The target was a BrnT family toxin from Pseudomonadota, the ribonuclease component of a bacterial toxin–antitoxin pair. Its binding site ran across two short helices and their connecting loop to neighbouring strands, mixing hydrophobic patches with charged side chains.

Target sequence: MQFTCNSIKNEINIRDRCLPLLAAQVMFNSDMVVREDTRKAYPERRFIGYNTIDGRLMVVVFCIPADDHIHIISFRKANRREQTKFENQSF

Starting design: MSRREELKELMRAYAEAYEKFGSDPGGREFLFLAAKGFLTFMFRGDKGKARRIIRRMEKSDKYHNYRYSPEYREFYRELIRLLKRLAQ

This is the structural model for those sequences.
Amino acid sequence: MQFTCNSIKNEINIRDRCLPLLAAQVMFNSDMVVREDTRKAYPERRFIGYNTIDGRLMVVVFCIPADDHIHIISFRKANRREQTKFENQSF
Amino acid sequence: MSRREELKELMRAYAEAYEKFGSDPGGREFLFLAAKGFLTFMFRGDKGKARRIIRRMEKSDKYHNYRYSPEYREFYRELIRLLKRLAQ
């Protein structure tokens, strides 16, 4: 499995969030909850993944350009609304 | 240097490493452990867990140092050094 990202977006994410985009690779396991992102008409299919890493709910936005290739678009901590929704769905 | 700046230094080194070695299975394993290490530290401040991850990285480095260029070895050492500094 190959992970890629845009280098400028990666630097911004490190600057603003202290998170390199490619660290999102730790989220990609069978526990990740995935939804397709249909909020906009993107030129490619985009997905939103949710997974708990060391007790922190994390959110990743990604696309799949090819088999065995995941392109990371954003990586961040979940906000309070997302945390509440995730907790309610775990029952 | 502040904790926040030390963390950013490690994260930039991680990003550069991924560009150079992320296509290699052994490189990906090492980079996965490095990511676990700094995320664990950032989210929990757990020095004990960070030390355990560093030991796993050092074991992985041993196997890969026999197979890879001096540049690859220097890179692995740098990530371990930065993570150790953060965990002090």

The starting design, an 88-residue helical minibinder, lay mainly with its first helix against the target's Ile14, Cys18, Pro20 and Leu22, and its second against Ala23, Val26 and Ile53 to Met58. All structures and effects described here were computed, and none was confirmed by experiment. Each step mutated the current lead, initially the starting design, and was compared with it.

Variant Y14P/R28Q had far lower predicted affinity than the starting design and could not be placed reliably on the target. In the first helix, Tyr14 had covered the target's Pro20, Leu22 and Ala23 and hydrogen-bonded to Gln25, while Arg28 had bonded to the target's Met1 backbone. Proline probably removed that packing and distorted the helix.

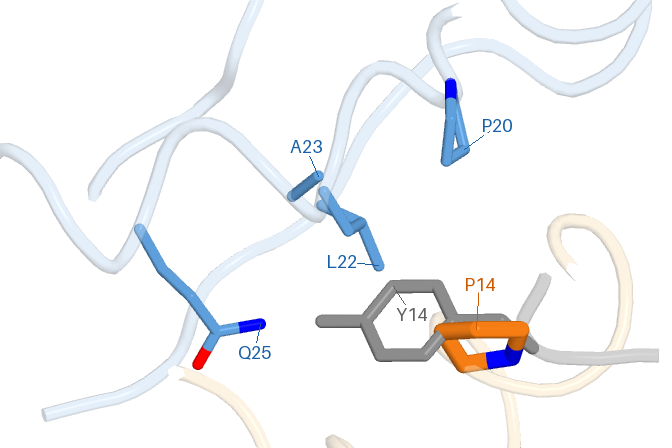
Y14P beside the target's Pro20, Leu22, Ala23 and Gln25, with the old side chain gray, the new one orange and target residues blue. In every panel, a dashed line is a polar contact in that particular model; the text counts only contacts that most of the models share.

Predicted affinity following A15S/M42K turned out far higher, and this variant became the current lead. Ser15 hydrogen-bonded to the target's Asn10, which alanine had only grazed. In the second helix, Lys42 kept methionine's packing on the target's Cys18 and Leu19 and added hydrogen bonds to the Arg17 and Cys18 backbone. These new bonds plausibly outweighed its proximity to the target's like-charged Lys77.

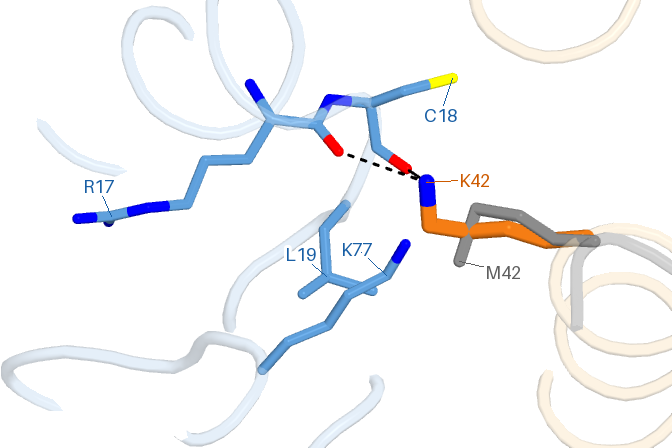
M42K with the target's Arg17, Cys18, Leu19 and Lys77.

Computed scoring placed F32Y/F38H far below the current lead, with no dependable binding geometry. Phe32 had rested on the target's Gln25 and Val26, and Phe38 on Pro20 and Ala23. Both replacements brought polar atoms to largely nonpolar contacts, although their effects could not be separated.

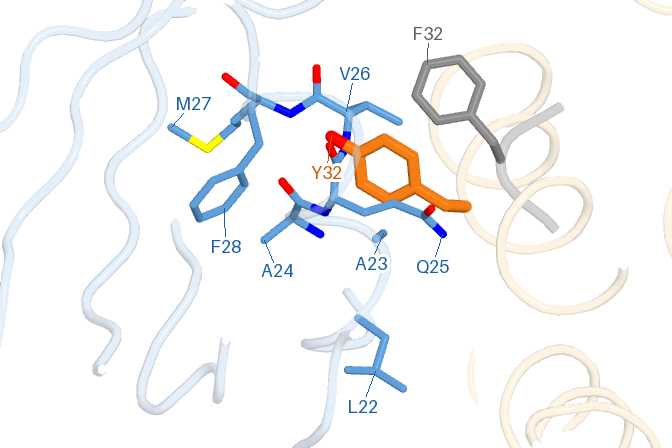
F32Y, overlaid on the lead's pose, near target residues Leu22 to Phe28.

According to the prediction, L7I/F38I/L39E/F43Y made the binder far worse at holding the target, and its placement became uncertain. The original side chains had contacted the target's Cys18 (Leu7), Pro20 and Ala23 (Phe38), Ile53 (Leu39), and Ile53, Arg56, Met58 and Lys77 (Phe43). Glutamate in a hydrophobic contact near the target's acidic Asp54 was one plausible liability.

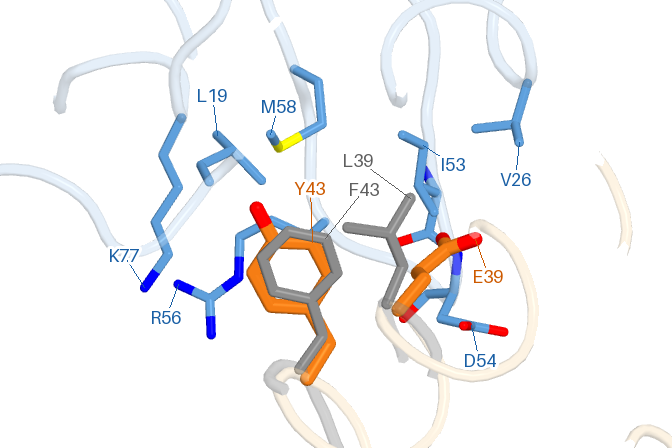
F43Y and L39E, overlaid on the lead's pose, near the target's Val26, Ile53, Asp54, Arg56 and Met58.

With the current lead as the baseline, Y14N/F38L lowered predicted affinity. Neither new residue kept a stable contact, so the packing of both rings around the target's Pro20 and Ala23 disappeared, along with Tyr14's hydrogen bonds to the target's Gln25 and Leu22 backbone. The smaller side chains apparently fell short of the surface.

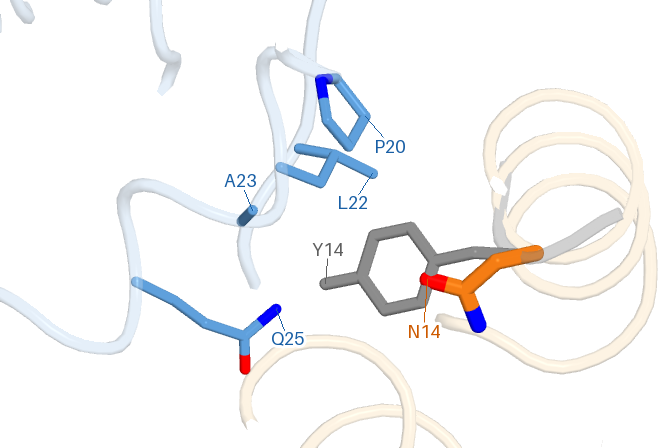
Y14N with the target's Pro20, Leu22, Ala23 and Gln25.

Modelled binding under K8R/K36W was severely impaired, and no trustworthy complex emerged. Lys8 had lain along the target's Ile14, Arg15 and Cys18, bonding to the Arg15 backbone, and Lys36 had touched Val26. Arginine conserved the charge, which made the bulky tryptophan a tempting but unproven explanation.

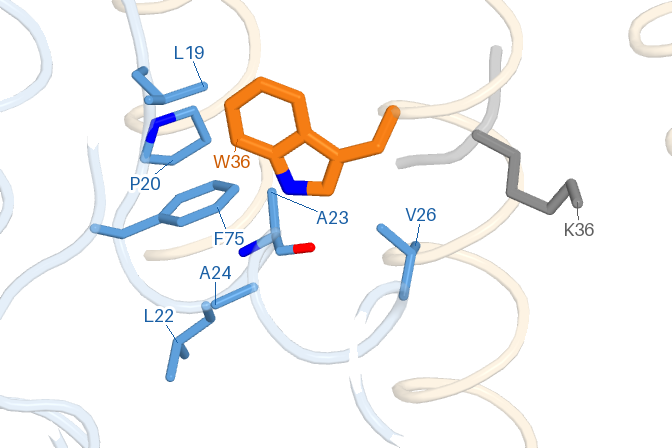
K36W, overlaid on the lead's pose, near the target's Ala23, Val26 and Phe75.

Variant R4D/F32T/K42F/R44N showed far lower predicted affinity. Phe42 still packed on the target's Cys18 and Leu19 but could not make lysine's hydrogen bonds to the backbone. Thr32 traded packing on the target's Gln25 and Val26 for a bond to Gln25, Asn44 bonded to Asp54, and Asp4 stayed peripheral. The new polar contacts seemingly did not compensate for the losses.

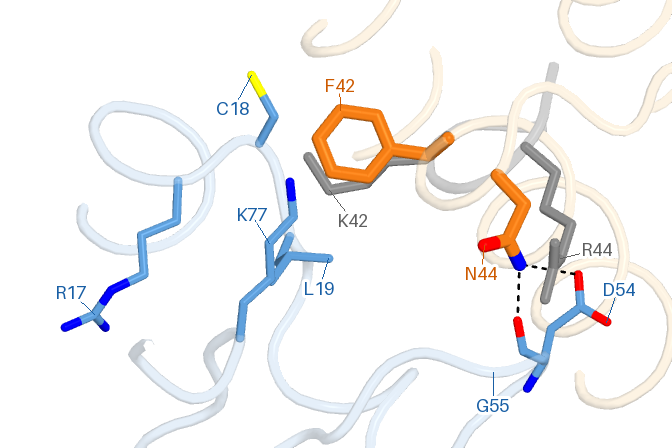
K42F and R44N with the target's Arg17, Cys18, Leu19, Asp54 and Lys77.

Computed affinity following L7Y/Y14S/F32W/K42R turned out far lower, with no reliable pose. Serine removed the ring that had covered the target's Pro20, Leu22 and Ala23, while larger side chains replaced those fitted against Cys18, Leu19 and Val26. Lost packing or crowding could each have contributed.

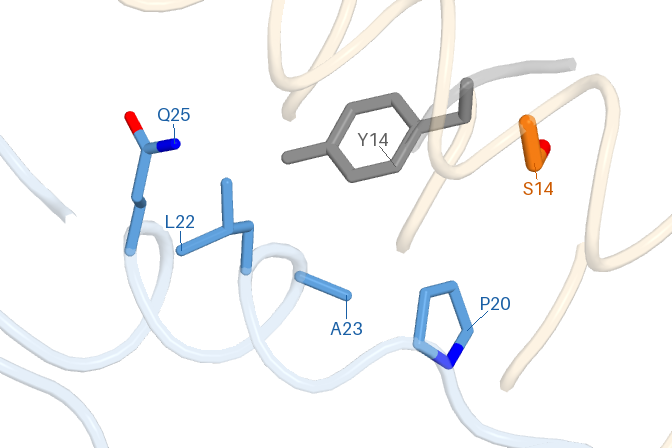
Y14S with the target's Pro20, Leu22, Ala23 and Gln25.

Scoring of the modelled complex put S15A/G37A/K42M/I53L far below the current lead. Reverting positions 15 and 42 erased the hydrogen bonds to the target's Asn10, Arg17 and Cys18, and Met42 only brushed the loop. Binder positions 37 and 53 made no lasting target contact before or after, so the result supported the value of Ser15 and Lys42 as a pair.

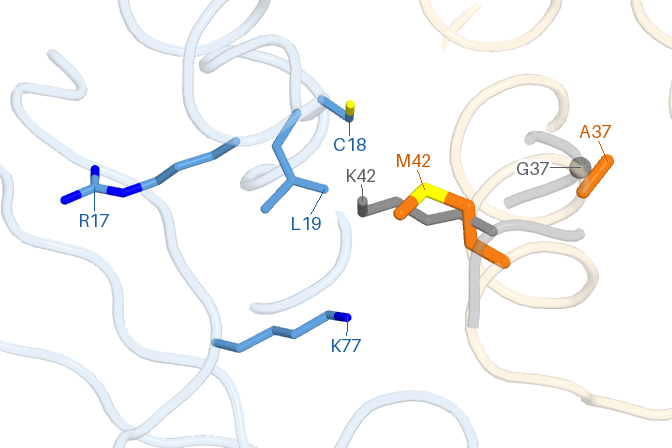
K42M and G37A with the target's Arg17, Cys18, Leu19 and Lys77.

K8Y/T40H was predicted to make the binder far worse at holding the target, and left its position unresolved. Rigid rings replaced the flexible Lys8, which had followed the target's Ile14, Arg15 and Cys18, and the compact Thr40, which had hydrogen-bonded to Asp54. Either may have fitted poorly.

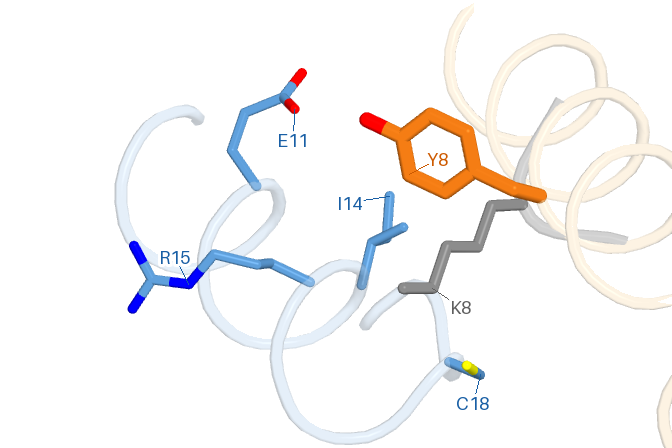
K8Y with the target's Glu11, Ile14, Arg15 and Cys18.

Relative to the current lead, L7A/K8Y sharply lowered predicted affinity. Tyr8 kept contact with the target's Ile14 and the bond to the Arg15 backbone, but no longer packed on Arg15 or Cys18. Ala7 also lost its predecessor's contact with that cysteine, suggesting that the first helix had loosened its grip there.

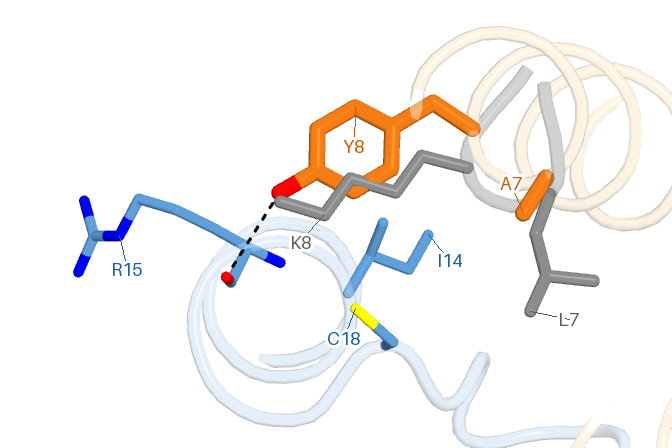
K8Y and L7A with the target's Ile14, Arg15 and Cys18.

Predicted binding under M11A/Y76R was improved, and the variant became the current lead. Ala11 retained methionine's contacts with the target's Ile14 and Pro20 but gave up Cys18 and Leu19, while the binder's Leu39 gained Phe75. Position 76, in the fourth helix, lay away from the interface. A smaller residue may have let the helices settle differently, but the contacts did not clearly explain the gain.

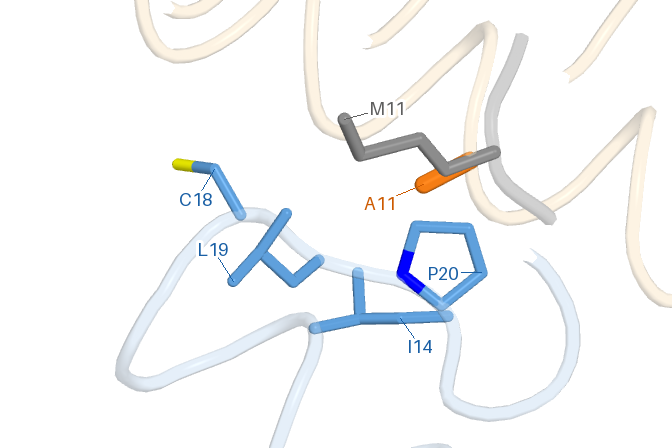
M11A with the target's Ile14, Cys18, Leu19 and Pro20.

Variant Y18V/F32L had a predicted affinity similar to the current lead's and was not carried forward. Val18 still packed on the target's Leu22, and Leu32 on Gln25 and Val26. Aliphatic side chains thus seemed adequate at both positions, even though the binder's Tyr14 lost its bond to Gln25.

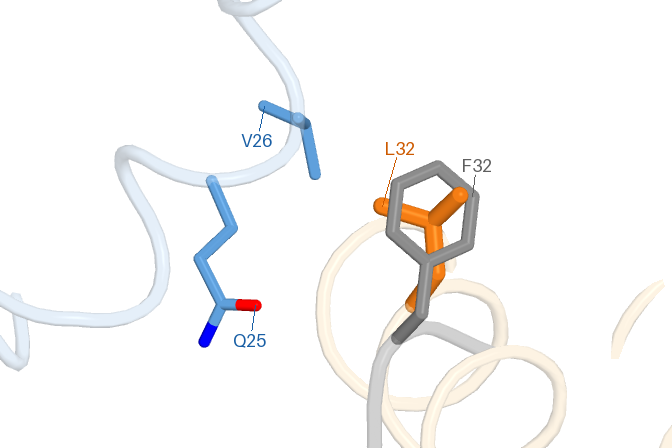
F32L with the target's Gln25 and Val26.

Modelled affinity following Y18M/F38Y/T40A/F43L turned out higher, making this the current lead. Tyr38 kept its ring on the target's Pro20 and added a hydrogen bond to the Cys18 backbone. Leu43 preserved contacts with the target's Arg56, Met58 and Lys77 and also reached Ile53. Met18 remained on the target's Leu22, and Ala40 bonded to Asp54 through its own backbone. The added bond and closer fit were plausible contributors, though no mutation was tested alone.

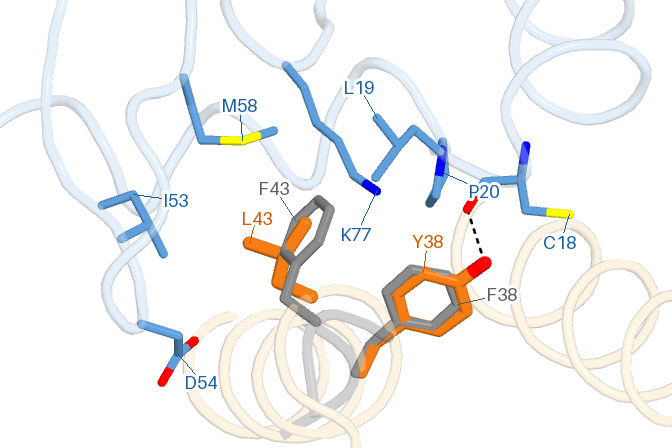
F43L and F38Y with the target's Cys18, Pro20, Ile53, Met58 and Lys77.

Computed scoring ranked L7Y/A35D far below the current lead. Tyr7 touched the target's Cys18 as leucine had, while Asp35 pressed a carboxylate against the nonpolar Ala23 and Val26. Burying that charge was probably costly, and the binder's Tyr14, Tyr38 and Lys42 each lost a contact.

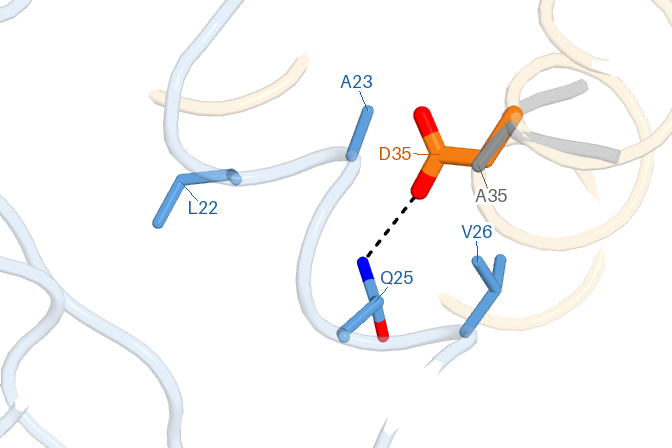
A35D with the target's Leu22, Ala23, Gln25 and Val26.

According to the prediction, A11L/K36N weakened the binder's hold on the target. Leu11 added contact with the target's Cys18, but the binder's Arg4 and Lys8 lost theirs, and position 36 remained marginal. As with the earlier methionine, extra bulk at position 11 appeared unhelpful.

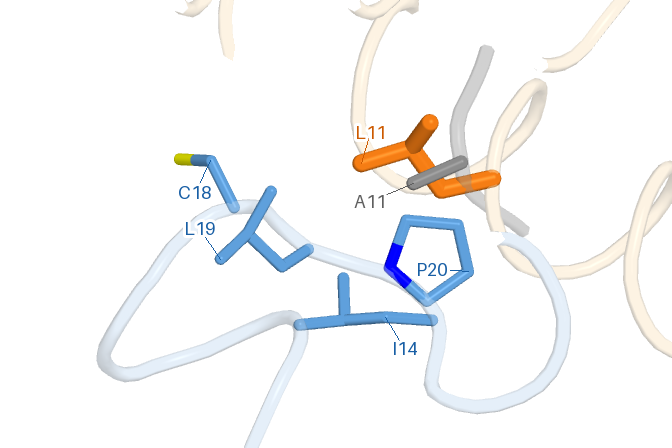
A11L with the target's Ile14, Cys18, Leu19 and Pro20.

Against the current lead, R12L/Y14K greatly lowered predicted affinity and yielded no credible pose. Leucine could not maintain Arg12's salt bridge to the target's Glu11, and lysine put a flexible, charged chain where Tyr14 had covered Pro20, Leu22 and Ala23. Both losses probably mattered.

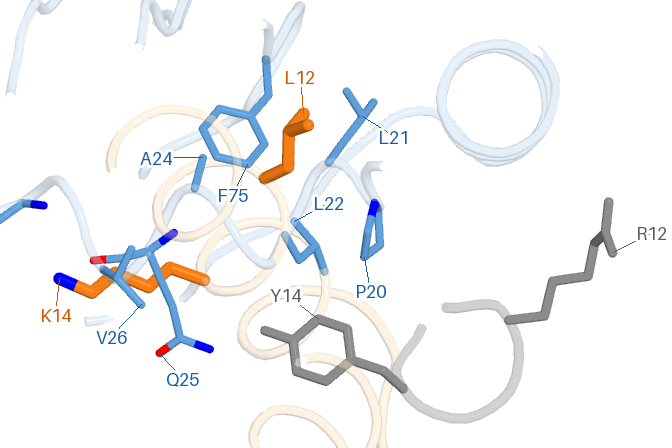
Y14K and R12L, overlaid on the lead's pose, near the target's Pro20, Leu22, Gln25 and Val26.

Predicted binding under Y14V/R28G/F32G/L39T was heavily impaired. Val14 scarcely reached the target's Pro20, neither glycine held a contact, and Thr39 lost leucine's packing on Ala23, Val26 and Phe75. Much of the hydrophobic contact was stripped away, and the glycines may also have destabilized the second helix.

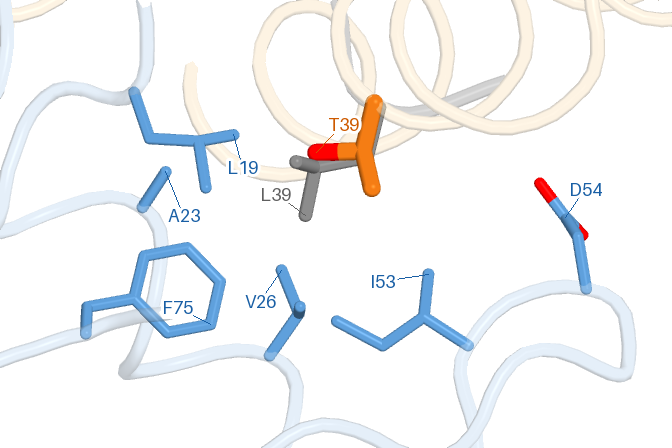
L39T with the target's Leu19, Ala23, Val26, Ile53, Asp54 and Phe75.

The best design overall therefore combined A15S/M42K, M11A/Y76R and Y18M/F38Y/T40A/F43L. It had a confidently modelled interface and was predicted to bind far better than the starting design.

Final design: MSRREELKELARAYSEAMEKFGSDPGGREFLFLAAKGYLAFKLRGDKGKARRIIRRMEKSDKYHNYRYSPEYREFRRELIRLLKRLAQ

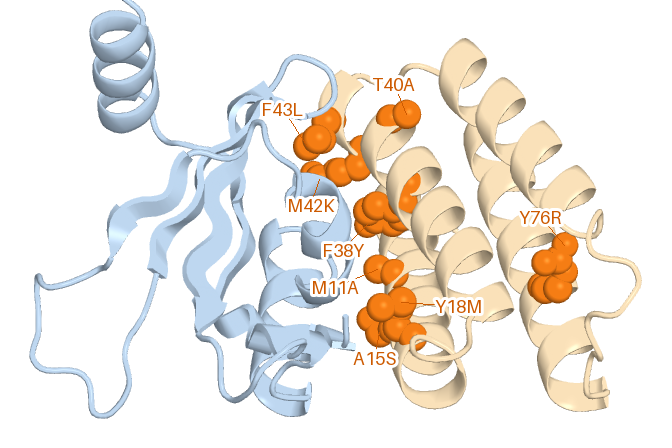
The final complex, with the target pale blue, the binder pale orange and side chains differing from the start as orange spheres.

The predictions favored a binder that covered the target's hydrophobic stretch from Cys18 to Val26 and hydrogen-bonded to its exposed backbone. Tyr14 supplied both packing and bonding, and every variant replacing it fared worse, though always alongside other mutations. Tyr38 and Lys42 engaged the target's Arg17 and Cys18 backbone. Around them, the favored designs had moderately sized hydrophobic residues at binder positions 7, 18, 39 and 43, phenylalanine or leucine at 32, and alanine at 11 and 35. At the rim, the binder's Lys8 bonded to the target's Arg15 backbone, Ser15 to Asn10, and Arg12 and Lys49 paired with Glu11 and Asp54, respectively.

The predictions disfavored variants with acidic residues at binder positions 35 or 39, added bulk at 7, 8, 11 or 36, smaller side chains at 14, or any tested replacement of Lys42. Because mutations always came in groups, these preferences were inferences from combinations.